# Tuning an antibody against a bacterial carrier domain

An aspartate on a loop, just ahead of a helix and flanked by two more aspartates, marks this site on a bacterial carrier domain-containing protein. An antibody Fv was varied against it in rounds, each built on the best design so far. All structures and binding outcomes here were computed, not measured.

Target: MSTNDIREAILRALRRIAPEADPASIDPARPLREQVDLDSVDFLNFLIGVHQELGVEVPEEDYPQVATLAGCVAYVEARMPAAG

Starting design: VH: QVQLVQSGAEVKKPGASVKVSCKAFGYTYDFYLIHWVRQAPGQGLEWVGWIFFNASITRYAQKFQGRVTMTRDTSISTAYMELSRLRSDDTAVYYCARLVSLGRIYSMSWGQGTMVTVSS VL: DIQMTQSPSSVSASVGDRVTIACQASQYVDYDLNWYQQRPGKAPQLLIYKASRLQSGVPSRFSGSGSGTDFTLTINSLQPEDFATYYCQQYLDLPYTFGGGTKLEIK

Predicted structure:
Amino acid sequence: MSTNDIREAILRALRRIAPEADPASIDPARPLREQVDLDSVDFLNFLIGVHQELGVEVPEEDYPQVATLAGCVAYVEARMPAAG
Amino acid sequence: QVQLVQSGAEVKKPGASVKVSCKAFGYTYDFYLIHWVRQAPGQGLEWVGWIFFNASITRYAQKFQGRVTMTRDTSISTAYMELSRLRSDDTAVYYCARLVSLGRIYSMSWGQGTMVTVSS
Amino acid sequence: DIQMTQSPSSVSASVGDRVTIACQASQYVDYDLNWYQQRPGKAPQLLIYKASRLQSGVPSRFSGSGSGTDFTLTINSLQPEDFATYYCQQYLDLPYTFGGGTKLEIK
């Protein structure tokens, strides 16, 4: 999968939780919770969606690494199984 | 509204295990959490853990890690909590609670509770 | 673990009164805070999530406010069915700790 494919899958997972989120308006370097109204349950459901789309589970100790869109992309790229 | 029905009261000796069931009736969503919360007699609420029903992902409070296992059977819409190496201070009512978030609007339903008594 | 401190531990009030219950977190919890009502012998019920959002079916006399570490549940015009124990719970970090509860009794 390309980096852009990974980013689009993450954004699909985000929009399933927060359908009003505009991908073009998201600063990839700022925390998602500052840009979209996500509490910890919403964020957990987002990460579960990422797991369903991309096969990558994020343990709680790694949540700081995935607080931003850019962080999510980097995290998934580092842990992505071989492209299918 | 989803209705949660838990298994009946249990009396156990120290060192034994108990497995409590929580069956959901009604419509189920793809994304929901089953929380387990306990309450010792006359005491407050204590979170034990949760299981994400669709993917069997679990998280436990550290104090129960190694003694608790949460599972589910999607074919009968049932979640389970098993607690092993029981001690007298595990005596409590154990509740399951189902949380569904749709568009970030929460719906939470609770089981009726299961009394687990640990005594010699 | 994040400690949640409720005050008061109990309050005696009359029907029609306004009651305020405080909940303080030992660490920042943003707005990731629930309020629950538990009647004697019954399971808890969610009243408020995200510090201020009422669950469907909860009367508008209940309101929640606060963020960060300091939170308040307010019950306006107390009704007979409101006499119960109330718990706050943070859900920012595991374990999702509860406050010690506030028992609301009829005067």

Numbering is sequential along each chain. Binder residues are labelled VH or VL, and the rest belong to the target. The central aspartate is D39, and its companions are D37 and D42. Beside them, the helix presents a nonpolar strip of V41, L44 and I48.

## Around the acidic loop

Round 1 combined VH S101->N, VL R53->L and VL Y91->N. The serine had grazed D42 and N45, and the arginine had formed a salt bridge with D37. The tyrosine had rested against D39 and V41, hydrogen-bonding to D39 and, through its backbone, to S40. In this variant, the predicted hold on the target was far weaker. No reliable binding geometry emerged, so the cause is uncertain, but removing partners from two aspartates at once was plausibly costly.

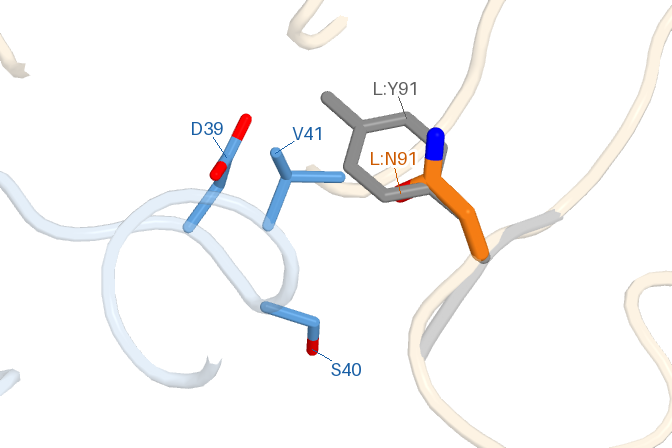
VL Y91->N, laid onto the earlier pose, near target D39, S40 and V41, with the old side chain gray, the new one orange and target residues blue. Dashes in these pictures mark polar contacts in a single prediction; some don't hold up in repeat predictions, and the text doesn't count them.

Round 2 tried VH Y106->F and VL R53->K. This tyrosine had also hydrogen-bonded to D39 and leaned on V41, while the arginine had paired with D37. Predicted affinity stayed about level, and the starting design was retained. Both replacements only brushed their aspartates. New hydrogen bonds elsewhere, from VH S101 to D42 and N45 and between the backbones of VH G103 and target R16, may have compensated.

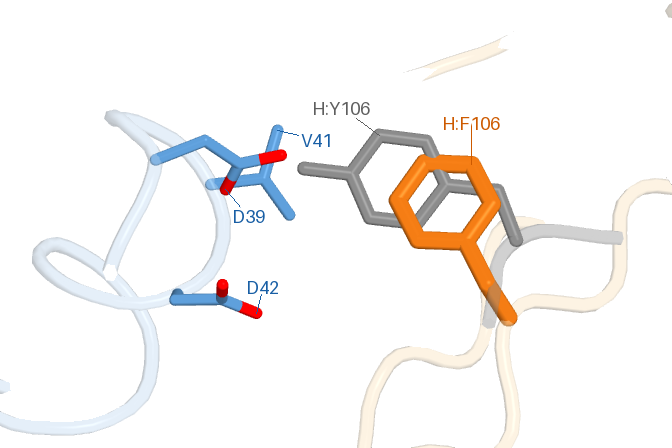
VH Y106->F beside target D39, V41 and D42.

Round 3 enlarged two aromatics with VH F52->Y and VL Y91->W. The first had lain against I48, the second against D39 and V41. Per the model, the pair greatly impaired recognition, and no convincing complex formed. Tryptophan is bulkier than tyrosine and lacks its hydroxyl, so it may have fitted poorly beside D39, though neither change was tested alone.

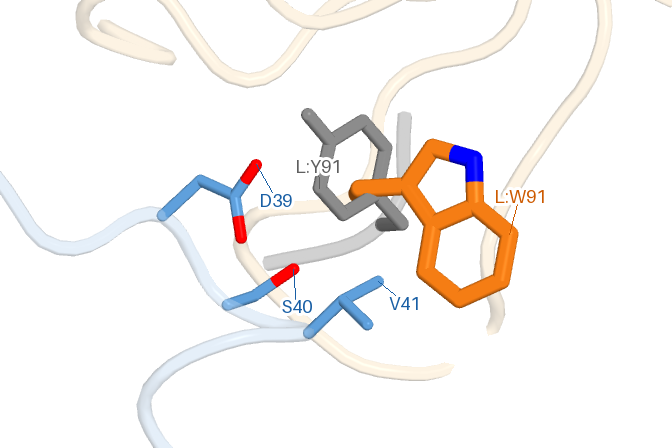
VL Y91->W beside target D39, S40 and V41.

Round 4 made VH R59->Y and VH Y106->L, replacing an arginine that skimmed V58, P59 and E60 and a tyrosine that engaged D39 and V41. Judged against the best design so far, predicted binding was much diminished. The antibody could not be placed with confidence. Leucine offers a carboxylate no polar partner, but neither had phenylalanine in round 2, so the lost ring or the accompanying change may have mattered more.

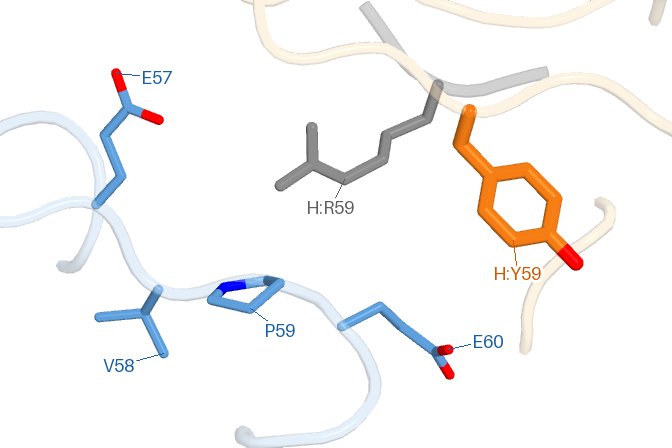
VH R59->Y beside target E57, V58, P59 and E60.

Round 5 altered neighbours with VL Y91->L and VL L92->H. Both had made backbone hydrogen bonds to S40, and the tyrosine's side chain had met D39 and V41. This variant's modelled hold was far weaker, with no dependable structure to inspect. Backbone bonds can survive a substitution, which makes the missing tyrosine ring and hydroxyl a reasonable suspect.

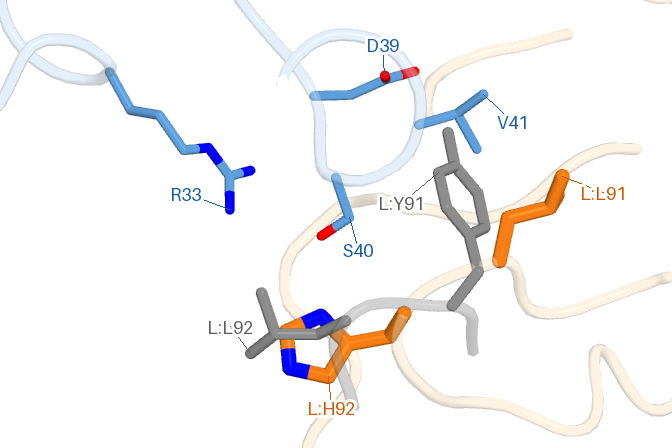
VL Y91->L and VL L92->H beside target R33, D39, S40 and V41.

## The helix face and the rim of the site

Round 6 introduced VH F52->W and VH R104->W. The phenylalanine had touched I48. The arginine had lain along I17, A18 and D42, with a salt bridge to E20 and a hydrogen bond to the D37 backbone. The result was a loss of predicted affinity. VH W52 kept I48 and added Q52, but VH W104 found no lasting contact, and VH Y106 slipped off V41. A large neutral ring may have been a poor match for this acidic edge.

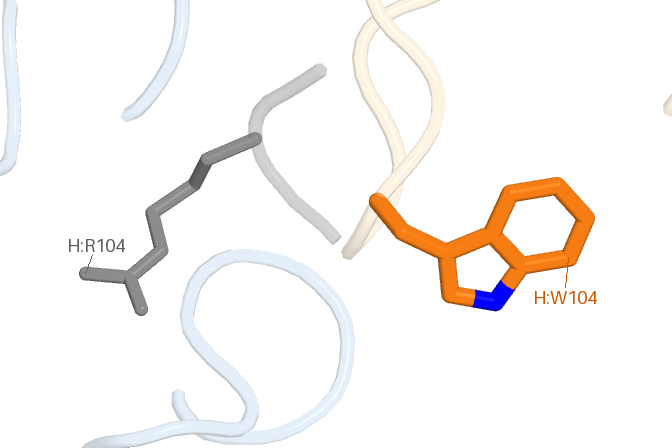
VH R104->W, with the old binder laid onto the new pose and no target residue near enough to draw.

Round 7 shrank two aromatics with VH F31->V and VL Y91->S. The phenylalanine had covered I48 and Q52, and the tyrosine D39 and V41. According to the model, recognition suffered severely, and no trustworthy arrangement was found. Serine keeps a hydroxyl but is probably too short to deliver it to D39, and valine may have given up some contact with the helix.

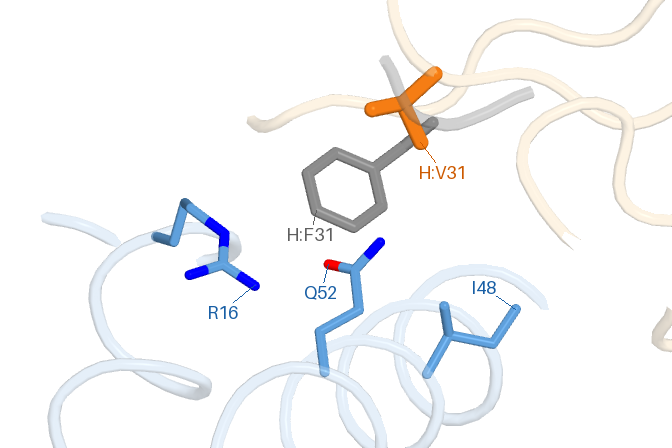
VH F31->V, laid onto the earlier pose, near target R16, I48 and Q52.

Round 8 brought together VH Y106->W, VL D32->I and VL L94->D. The tyrosine had engaged D39 and V41, and the leucine had touched E60. VL D32, despite sitting near the like-charged D39, had formed a salt bridge with R33 and hydrogen bonds with S40. Relative to the best design so far, computed binding fell sharply. The geometry was unresolved, but chemistry suggests two problems: isoleucine cannot make those polar bonds, and the new aspartate could repel E60.

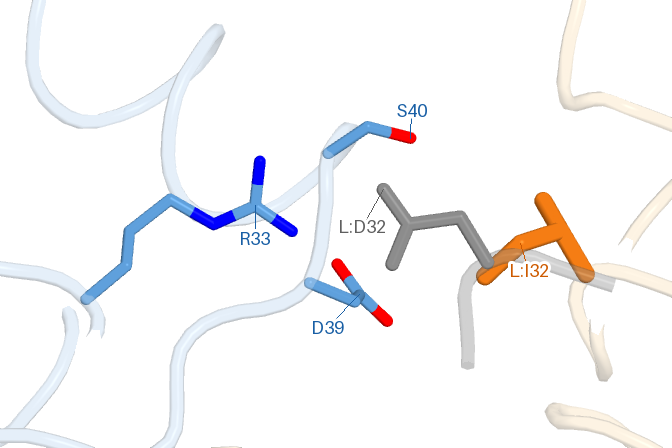
VL D32->I beside target R33, D39 and S40.

Round 9 paired VH F31->D with VH R104->K, replacing the ring on I48 and Q52 and the arginine that reached E20 and the D37 backbone. The variant's predicted hold was essentially unchanged, so the starting design stayed. VH D31 hydrogen-bonded to Q52, while VH K104 formed salt bridges with E20 and D37. The new polar contacts seem to have roughly repaid the lost packing.

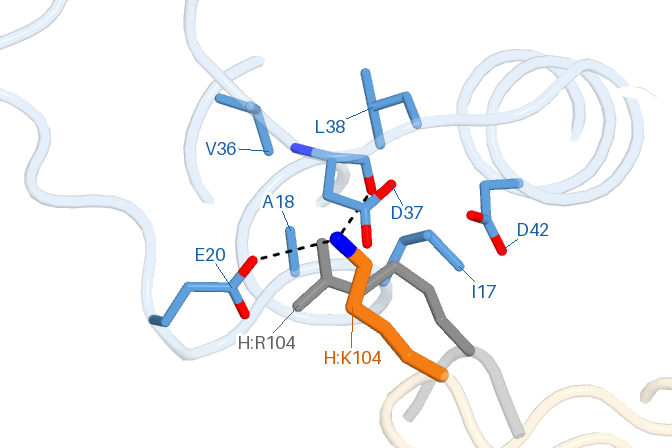
VH R104->K among target I17, A18, E20, D37 and D42.

## CDR-H3 and its neighbours

Round 10 made VH D30->T and VH Y106->R. The aspartate had no stable contact with the target, and the tyrosine had hydrogen-bonded to D39 while touching V41. The pair produced a gain in predicted affinity and became the best design so far. VH R106 formed salt bridges with both D39 and D42 and still touched V41, whereas VH T30 remained uninvolved. Arginine is the likelier contributor, although it was not isolated: its charged tip can span neighbouring carboxylates while its hydrocarbon stem lies on a nonpolar surface.

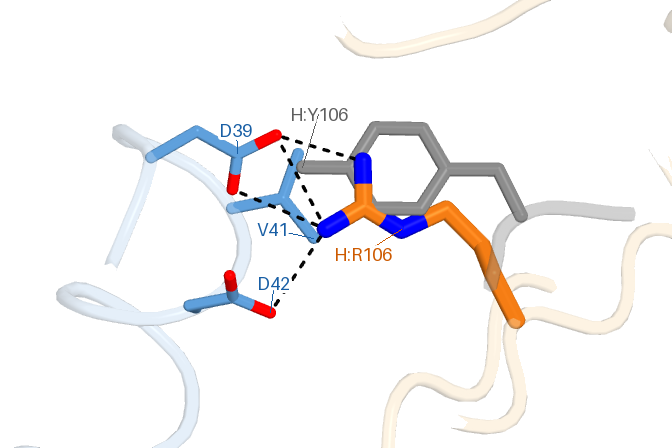
VH Y106->R beside target D39, V41 and D42.

Round 11 added VH F31->P, VH R104->K and VL Y91->D to that design. The phenylalanine had contacted I48, G49 and Q52, the arginine had paired with E20 and D42, and the tyrosine still met D39 and V41. Per the model, the trio badly impaired recognition, leaving no credible bound structure. Lysine had been tolerated in round 9, so suspicion falls more on placing a negative charge beside D39, or on proline distorting CDR-H1.

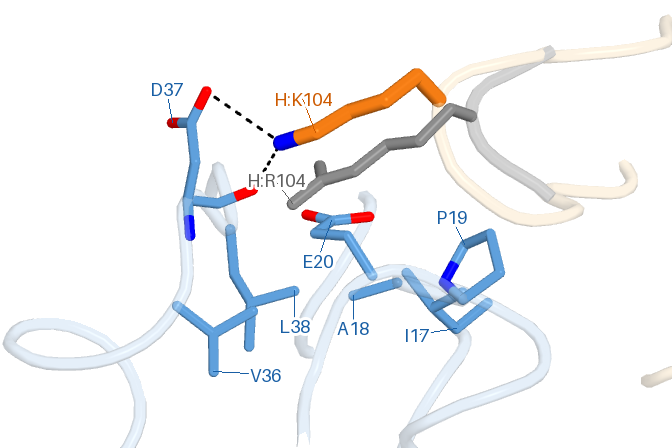
VH R104->K among target I17, A18, P19, E20 and D37.

Round 12 tried VH F52->Y and VH S101->T. The phenylalanine had rested on I48 and Q52, and the serine had hydrogen-bonded to D42. Judged against the best design so far, the pair improved predicted binding and was carried forward. VH Y52 kept I48, VH T101 hydrogen-bonded to N45, and VL D32 gained a bond to the S40 backbone. Branched threonine may have steadied the loop, but the contacts give no clear explanation. The same VH F52->Y change had appeared in round 3, which points to VL Y91->W as the likelier problem there.

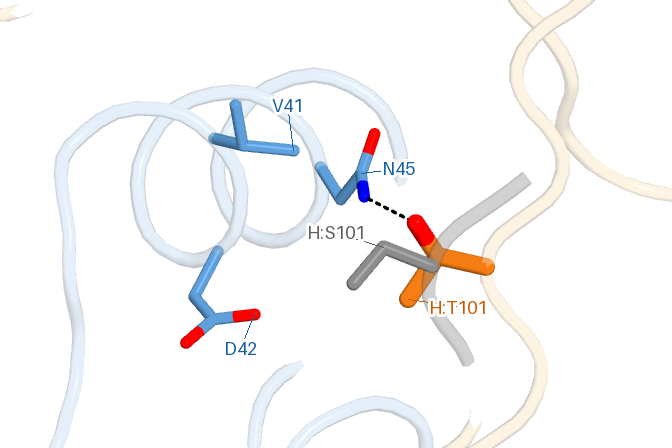
VH S101->T beside target V41, D42 and N45.

Round 13 combined VH L99->Q, VH R104->G and VL P95->W. The leucine had pressed on V41, and the proline had no consistent contact. The arginine had touched A18 and D37 and formed salt bridges with E20 and D42. In this variant, the predicted hold was stronger, and all three changes were kept.

Yet the new residues only grazed the target: VH Q99 at V41, VH G104 at R16, I17 and P19, and VL W95 at E60. Elsewhere, VH Y52 gained contact with L44 as VH L33 lost it, and VL K50 settled against D37, bonding to its backbone. The direct contacts do not explain the gain. Perhaps, with VH R106 already serving D42, removing a long side chain let the surfaces fit together better.

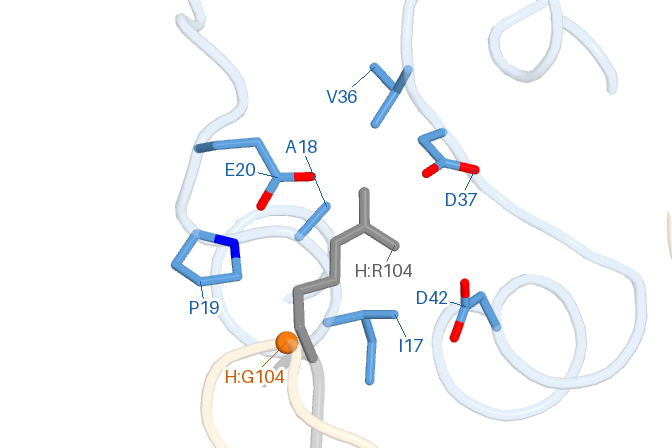
VH R104->G among target I17, P19, E20, D37 and D42.

Round 14 made VH Y52->P and VH G104->S. The tyrosine had covered L44 and I48 and hydrogen-bonded to N45, while the glycine had skimmed R16, I17 and P19. Predicted affinity declined, and the pair was dropped. Neither new residue kept a contact, and VH W50 also came away from L44. Uncovering the nonpolar strip is the most plausible cause, though losing glycine's flexibility could have contributed.

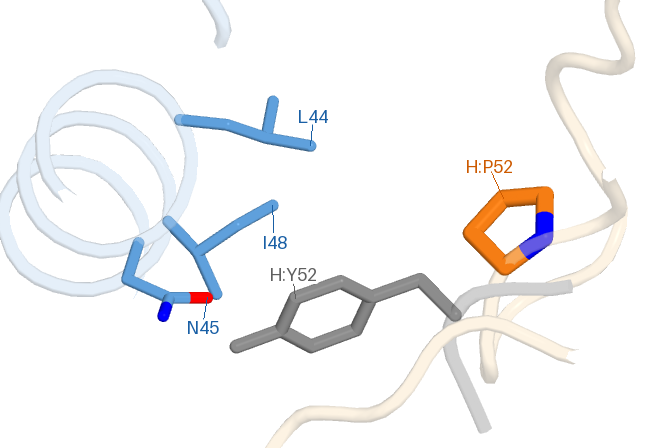
VH Y52->P beside target L44, N45 and I48.

Round 15 tested VH Q99->R and VL D32->T. The glutamine had lightly touched V41, and the aspartate had bonded to R33 and S40. The model indicated greatly impaired recognition and gave no reliable placement. Threonine would remove the like charge beside D39 but also forfeit the R33 salt bridge, and arginine may have been too large for the space near V41.

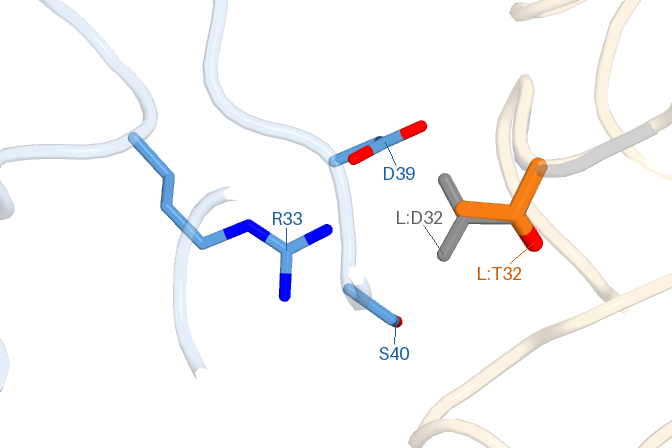
VL D32->T, laid onto the earlier pose, near target R33, D39 and S40.

## The whole interface

The best design overall came from round 13, with predicted binding far better than at the start. It carried VH D30->T, VH F52->Y, VH L99->Q, VH S101->T, VH R104->G, VH Y106->R and VL P95->W.

Final design: VH: QVQLVQSGAEVKKPGASVKVSCKAFGYTYTFYLIHWVRQAPGQGLEWVGWIYFNASITRYAQKFQGRVTMTRDTSISTAYMELSRLRSDDTAVYYCARQVTLGGIRSMSWGQGTMVTVSS VL: DIQMTQSPSSVSASVGDRVTIACQASQYVDYDLNWYQQRPGKAPQLLIYKASRLQSGVPSRFSGSGSGTDFTLTINSLQPEDFATYYCQQYLDLWYTFGGGTKLEIK

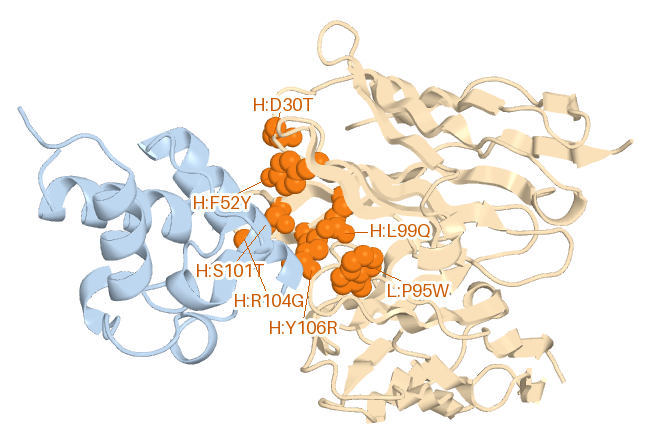
The final complex, with the target pale blue, the binder pale orange and side chains that differ from the start as orange spheres.

The predictions favor a binder that surrounds D37, D39 and D42 with positive charges and hydrogen-bond donors. VH R106, VL K50 and VL R53 supplied the charges, and VL Y31 and VL Y91 the hydroxyl-bearing rings. They also favor an aspartate at VL 32 to meet R33 and S40. Along the helix, they favor aromatics at VH 50 and VH 52 over L44 and I48, a nonpolar side chain at VL 94, and a small polar one at VH 101 for N45. VH 104 could be as small as glycine in the final setting.

The predictions argue against replacing VL Y91 or VL D32, since every variant that did so fared far worse, although each also carried other changes. With the same caveat, they discourage proline at VH 52, tryptophan at VH 104, and leucine or tryptophan at VH 106. Added positive charge appears most useful where it can reach the target's carboxylates without crowding the fit.